A lone tryptophan lies in the largely helical binding site of the target, a DUF6771 family protein from Sphingomonadaceae. The binder is an antibody Fv. All structures and binding changes described here are computational predictions, not observations.

Target sequence: MTSLMISTILAVIERSPQWVRHDLGSRETAIRARAEETLAAMIAAAVQDERDAPSTMQQLTPPLPRPSR

Starting design: VH: QVQLQQSGPRLVRPSQTLSLTCAISGDSVSKTLIIWSWIRQSPSRGLEWLGRTFLTSRWSNDYAVSVKSRITVNPDTSRNQFTLQLNSVTPEDTALYYCARELVLGLSDDTSDLHYWGQGTLVTVSS VL: QSALTQPASVSGSPGQSITISCTGTSSNIGAGGDVNWYQQHPDKAPKVLLYEVTKRLSGVSSRFSGSKSGNTASLTISGLQAEDQADYHCSSRGSGFSTVFGGGTKLTVL

Backbone model:
């Protein structure tokens, strides 16, 4: 697992809706399962977008200027 | 841009089935993590959420308790739309009906496309 | 009636701040449910202003802010303007994956 993949997954977890975060701790199996399925779909979508991105657009922020050579 | 275009009858007889369609342009009904909902509005009850459909690893449906025995919300991937069926209607089902697109998740910093509502369809239930 | 309680009306003068409350229960707002706020002008569909209690949609003025404490969420509009005159609705996640709405608040700008 690359540091870029870890960063991608962390961003997904950090942006999870409050209902997902709340329901992951639910004692009700159906409520917890819905949140787990939703979080998994979020991660899968983000990982797929990262793999499909053009190489020049893999960065989440603009590249820093490089010193001229 | 995303647009939701509603269609369906404006007059329905008591005991019949109310059927409405929400056609989607600029997005796909089968896109994961997007919630497709029906909401209605009346002077006596205000806004009332009816139900939703959405796709994660599978299609899920949720319905309001007050209508759960009578309602079905279905995606139609071939026509890129979603539908509302409400069985056994009474005059109390008279309302302005909206379809809506709601984002389950904010994976993007651009929130301008998170929520869209259709134009509304006034449905009268009477003899 | 409505699962969430809002005042029926609120008024303010241009430039003032006003607050609209939305009170639910421990099974919706108090259970960590997301709270959304909607603005509705006459004869128009509602528009989302805020989601997840405090987050504004793109293009929504920073004059609109939200908060939550216990079972009560609040929408605050600062620097009130004539175009803010509208109906305002709140929603929260209810039990069993449901969504519940407030009864709505009519804001009059004097």
């Amino acid at each position: 697992m690359t540091s870029l993949m870890i960063s991608t997954i962390l961003a997904v977890i950090e942006r999870s809706p409050q209902w997902v975060r709340h329901d992951l701790g639910s004692r009700e199996t159906a409520i917890r399962a819905r949140a787990e399925e939703t979080l998994a779909a979020m991660i899968a979508a983000a990982v797929q977008d990262e793999r499909d991105a053009p190489s020049t657009m893999q960065q989440l922020t603009p590249p820093l200027p490089r010193p001229s050579r | 841009q995303v647009q939701l275009q509603q269609s369906g009858p404006r007059l329905v007889r008591p005991s019949q089935t109310l059927s409405l369609t929400c056609a989607i342009s600029g997005d796909s009904v089968s896109k994961t993590l997007i919630i497709w909902s029906w909401i209605r509005q009346s002077p006596s009850r205000g806004l009332e959420w009816l139900g939703r459909t959405f796709l994660t690893s599978r299609w899920s449906n949720d319905y309001a308790v007050s209508v759960k025995s009578r309602i079905t919300v279905n995606p139609d991937t071939s026509r890129n739309q979603f539908t509302l069926q409400l069985n056994s209607v009474t005059p109390e089902d008279t309302a302005l009906y909206y379809c809506a697109r709601e984002l389950v998740l904010g994976l993007s910093d651009d929130t301008s496309d998170l929520h869209y509502w259709g134009q509304g369809t006034l449905v009268t239930v009477s003899s | 009636q409505s699962a969430l309680t809002q005042p029926a009306s609120v008024s303010g003068s241009p430039g003032q701040s006003i607050t609209i409350s939305c009170t639910g229960t421990s099974s919706n707002i108090g259970a960590g449910g997301d709270v959304n706020w909607y603005q509705q002008h006459p004869d128009k569909a509602p528009k989302v202003l805020l989601y997840e209690v405090t987050k504004r949609l793109s293009g929504v003025s920073s004059r609109f802010s939200g908060s939550k404490s216990g079972n009560t969420a609040s929408l605050t509009i600062s620097g009130l303007q004539a175009e803010d005159q509208a109906d305002y609705h709140c929603s929260s996640r209810g039990s069993g994956f449901s969504t519940v709405f407030g009864g709505g608040t009519k804001l009059t700008v004097l």

Binder residues are marked HC (heavy chain) or LC (light chain) and numbered sequentially along each chain; unmarked residues belong to the target. Initially, the light chain meets the tryptophan, W19, along with H22, D23, I31 and R34. The heavy chain reaches R15 and covers the helical face from R34 to M42. Each variant is compared with the working design, the best up to that point.

In silico, the affinity of the LC D34F variant is on par with the starting design. The CDR-L1 aspartate only grazes P17, Q18 and W19, whereas phenylalanine rests against W19 and H22 in a shifted pose. Pairing these rings brings no evident net benefit, and the aspartate stays.

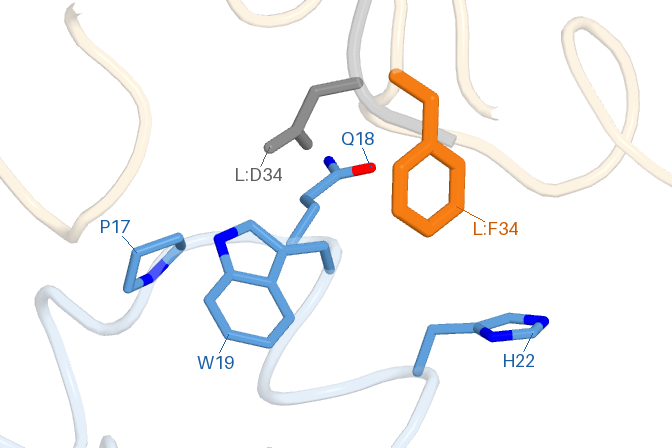
LC D34F beside P17, Q18, W19 and H22, with the old side chain gray, the new one orange and target residues blue. These views use one predicted model apiece and draw its polar contacts as dashes; the description keeps to bonds found in a majority of the models.

Relative to the working design, LC V53L does not alter the predicted association. Neither valine nor the longer leucine makes a lasting target contact from this CDR-L2 position, so the added carbon appears to go unused.

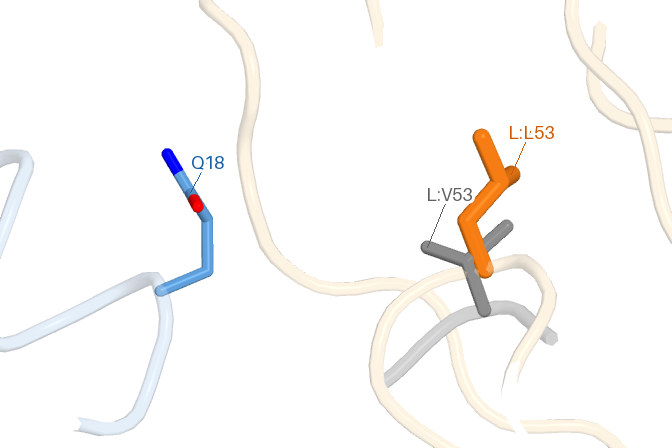
LC V53L, shown with target Q18.

In a word, the modelled effect of HC L107I is neutral. The CDR-H3 leucine lies against M42 and forms a backbone hydrogen bond to R15. With isoleucine, which branches closer to the backbone, the pose moves and only a glancing contact with R15 remains. The contacts do not explain why this loss is tolerated.

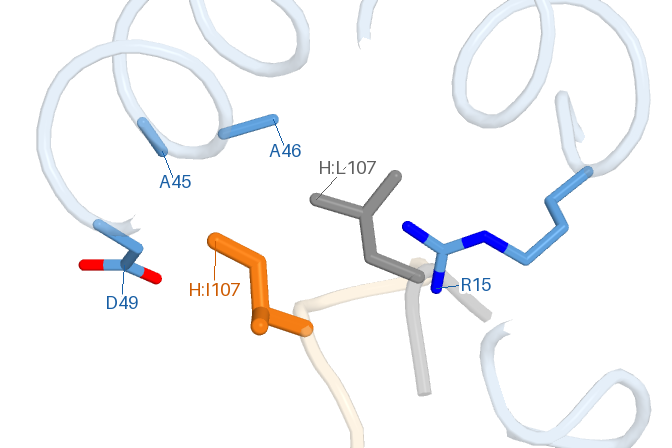
HC L107I with R15, A45, A46 and D49, the old binder superimposed on the new pose.

The computed affinity of HC D109T matches that of the working design. This CDR-H3 aspartate scarcely reaches R15, and threonine has no stable partner. In this pose, the negative charge seems to contribute little.

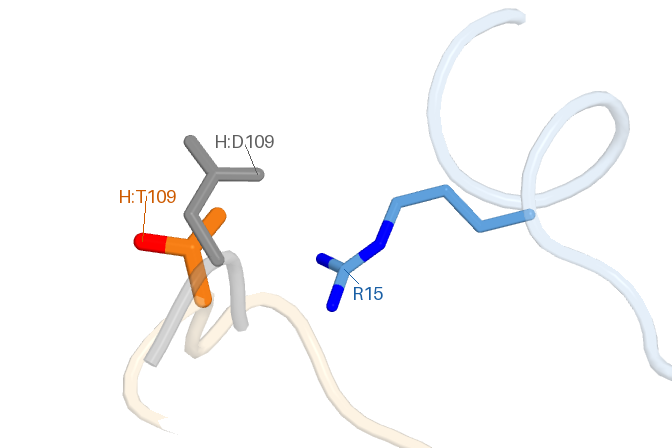
HC D109T, shown with target R15.

HC S57K leaves the predicted association essentially unchanged. Lysine extends from CDR-H2 to lie along E37, which serine only brushes. The charges are complementary, but the contact amounts to packing without a salt bridge, and the serine is retained.

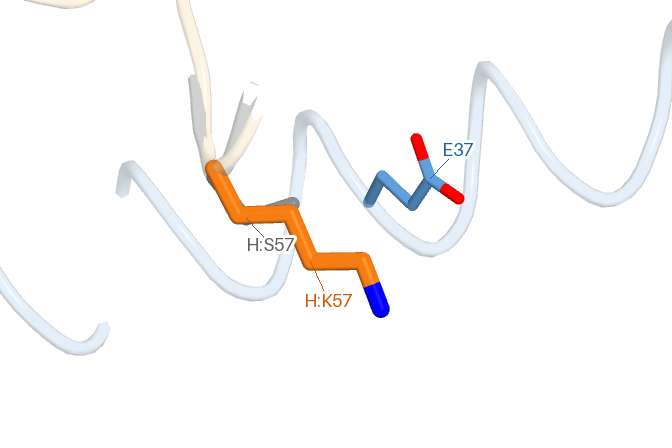
HC S57K, shown with target E37.

For HC H115Y, the predicted verdict is better, and this variant becomes the working design. Neither histidine nor tyrosine holds a steady contact with the target from this CDR-H3 position. The pose changes, however, bringing HC T56 against T38, HC L105 against R15 and HC D109 against L64. The benefit is probably indirect, perhaps arising from how the larger ring supports the loop.

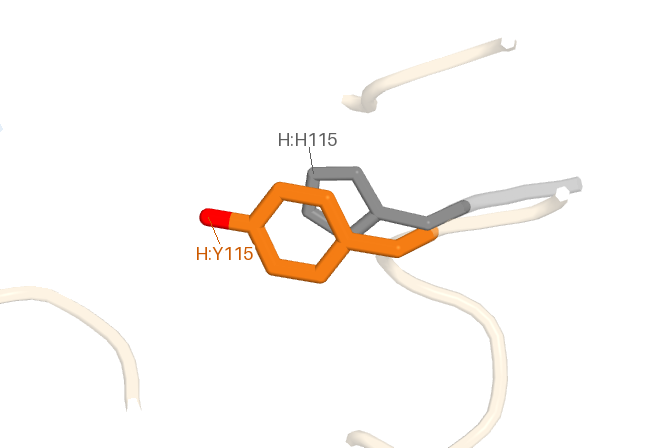
HC H115Y, with no target residue near enough to be drawn.

In silico, affinity declines sharply with HC L33F. The CDR-H1 leucine sits on A41 and M42; phenylalanine keeps both and also reaches A45. Yet the binder shifts, separating HC T56 from A41, HC V104 from P17 and HC L105 from R15. The rigid ring is plausibly too bulky to lie on this helix without displacing its neighbors, and leucine stays.

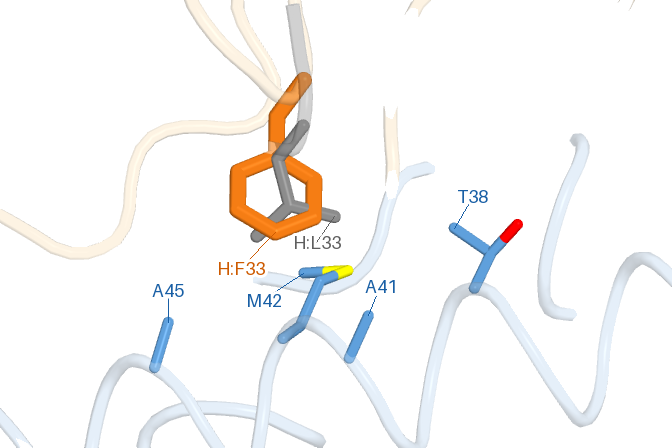
HC L33F beside T38, A41, M42 and A45.

Relative to the working design, LC F97W weakens the predicted association. The CDR-L3 phenylalanine nestles against I31 and R34. Tryptophan keeps R34, trades I31 for W19 and adds a hydrogen bond to D23, but in the altered pose HC L105 leaves R15 and HC D109 leaves L64. The new bond apparently does not repay the cost of accommodating the larger ring.

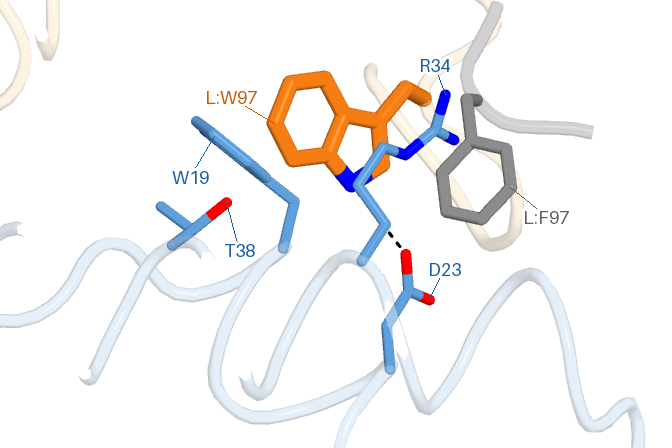
LC F97W with W19, D23, R34 and T38, the old binder superimposed on the new pose.

The computed result for LC R93Y is, in a word, worse. The CDR-L3 arginine lies against W19 and forms a salt bridge with D23, while tyrosine preserves only the W19 contact. The binder also moves, undoing the packing of HC T56 with T38, HC V104 with P17 and HC L105 with R15. Loss of the charge pair is a likely cause, and arginine is kept.

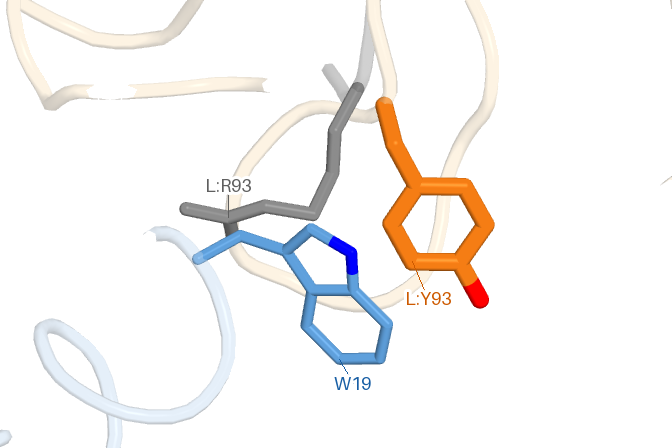
LC R93Y with W19, the old binder superimposed on the new pose.

The modelled affinity of LC A31T is level with the working design. Both residues make a backbone hydrogen bond from CDR-L1 to H22, an interaction that need not depend on the side chain. The pose adjusts and HC D109 gains a salt bridge with R15, without an overall advantage.

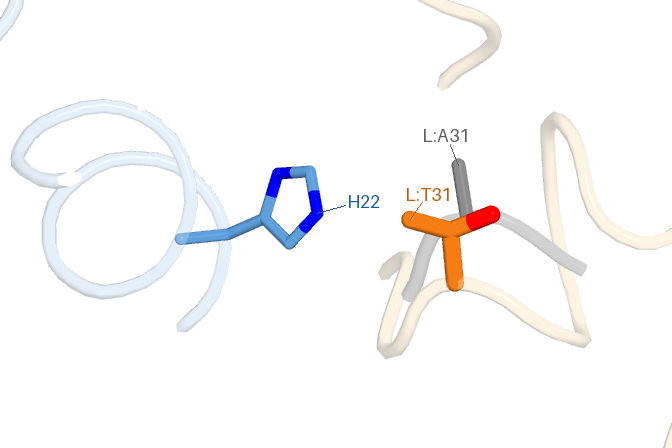
LC A31T, shown with target H22.

HC N61D weakens the expected association with the target. The CDR-H2 asparagine makes marginal contact with R34, and aspartate makes none that persists, despite its opposite charge to that arginine. As the pose shifts, LC F97 parts from I31 and HC D109 from L64. A second carboxylate beside HC D62 may unsettle this region, and the replacement is dropped.

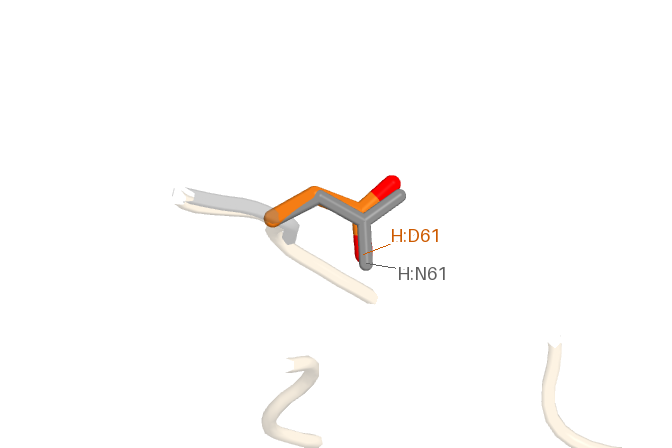
HC N61D, with the old binder superimposed on the new pose and no target residue near enough to be drawn.

HC G106T is predicted to be better and is carried forward. The CDR-H3 glycine has a backbone hydrogen bond to R15, which threonine only skims. In the new pose HC D109 forms a salt bridge with R15 and releases L64, while HC T56 loses T38. Threonine may help by restricting a flexible loop. The salt bridge alone is an incomplete explanation, since it also appears in the neutral LC A31T variant.

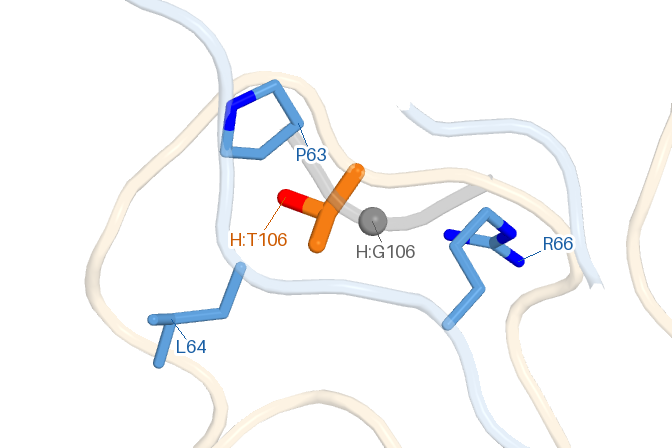
HC G106T, shown with target P63, L64 and R66.

In silico, HC E102R improves affinity over the working design and is incorporated into it. This charge reversal in CDR-H3 exchanges a faint contact with P67 for a faint one with W19, which hardly accounts for the result. The accompanying change of pose lets LC E52, in CDR-L2, hydrogen bond to the backbone of Q18, suggesting another indirect effect.

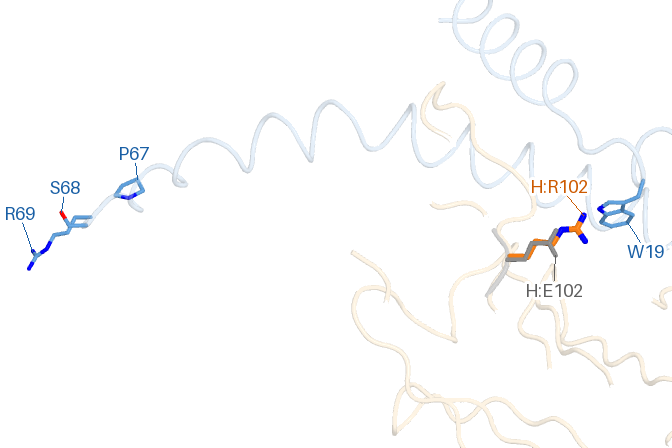
HC E102R, shown with target W19, P67, S68 and R69.

Made in this updated working design, LC D34F does not change the predicted association. The aspartate now rests against Q18; phenylalanine retains that contact and adds W19 and H22 as the binder shifts. Extra aromatic packing here thus yields no clear return in either background.

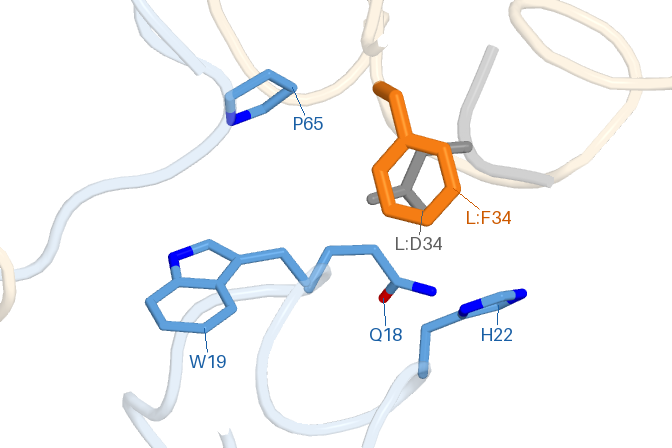
LC D34F beside Q18, W19, H22 and P65.

The modelled effect of HC R58H is best summed up as neutral. The CDR-H2 arginine forms a salt bridge with E37, whereas the shorter, mostly uncharged histidine hardly reaches it. This ion pair appears dispensable, possibly because its attraction is offset by the cost of drawing both charges away from water.

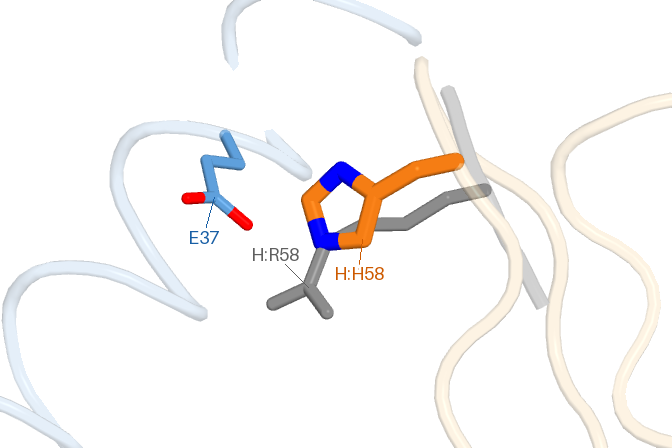
HC R58H, shown with target E37.

The computed affinity of LC G32Y is comparable to that of the working design. Glycine in CDR-L1 makes a backbone hydrogen bond to Q18, and tyrosine instead leans on H22. The pose shifts so that LC D34 meets W19 and HC R52 no longer sits near the similarly charged R34. These gains and losses may cancel, and glycine remains.

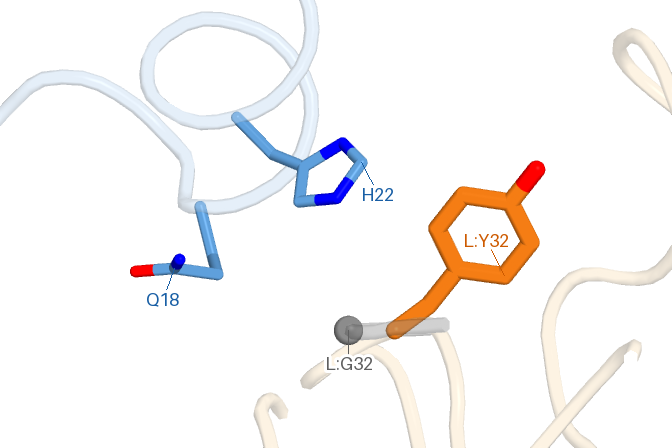
LC G32Y, shown with target Q18 and H22.

Relative to the working design, LC R93N weakens the predicted association. The arginine's salt bridge with D23 disappears, and the short, neutral asparagine finds no stable contact in its place. With no accompanying losses elsewhere, this variant supports the inference from LC R93Y that the position needs a positive charge able to reach D23.

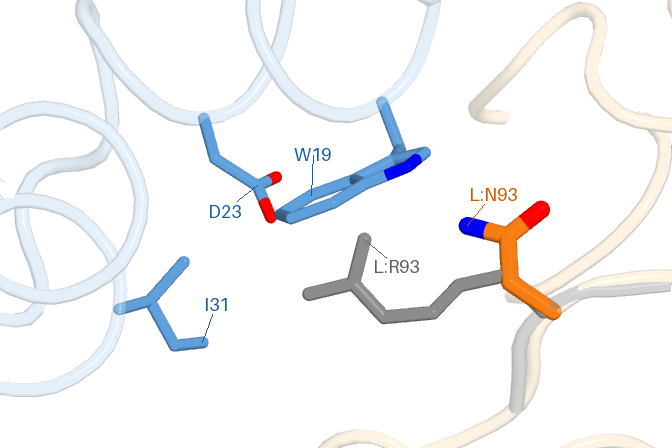
LC R93N, shown with target W19, D23 and I31.

The best design overall combines HC H115Y, HC G106T and HC E102R, all in CDR-H3. It is predicted to bind far better than the starting design, and its interface is modelled with confidence.

Final design: VH: QVQLQQSGPRLVRPSQTLSLTCAISGDSVSKTLIIWSWIRQSPSRGLEWLGRTFLTSRWSNDYAVSVKSRITVNPDTSRNQFTLQLNSVTPEDTALYYCARRLVLTLSDDTSDLYYWGQGTLVTVSS VL: QSALTQPASVSGSPGQSITISCTGTSSNIGAGGDVNWYQQHPDKAPKVLLYEVTKRLSGVSSRFSGSKSGNTASLTISGLQAEDQADYHCSSRGSGFSTVFGGGTKLTVL

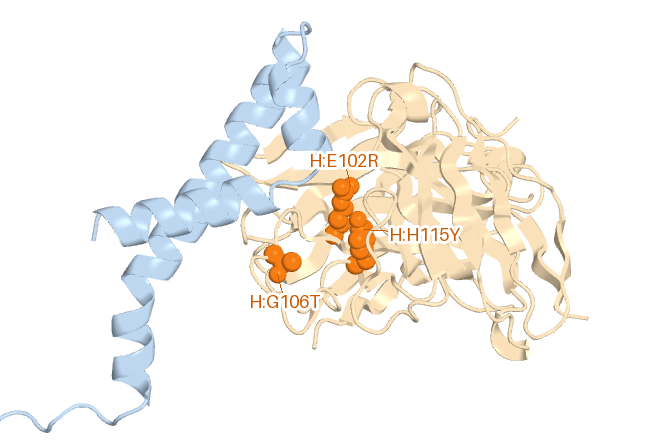
The final complex, with the target pale blue, the binder pale orange and the side chains of HC H115Y, HC G106T and HC E102R as orange spheres.

Against this target, the predictions favor closely sized hydrophobic side chains and a well-placed positive charge. The clearest preferences are leucine at HC 33 over A41 and M42, phenylalanine at LC 97 against I31 and R34, and arginine at LC 93 opposite D23. CDR-H3 carries much of the remaining interface: HC V104, HC L105 and HC L107 together cover A11, V12, R15, P17 and M42, while backbone hydrogen bonds and HC D109 hold R15. Arginine at HC 102, threonine at HC 106 and tyrosine at HC 115 are favored despite little direct contact, probably through their influence on the pose. HC D62 pairs with R34 in both the starting and final designs, although no variant tests its importance.

The predictions disfavor larger aromatic side chains at HC 33 and LC 97, uncharged residues at LC 93, and aspartate at HC 61. They are largely indifferent to added rings in CDR-L1 and to the charge facing E37. An extra contact is therefore expected to be worth less than keeping the binder seated across R15, D23 and the helix running from I31 to M42.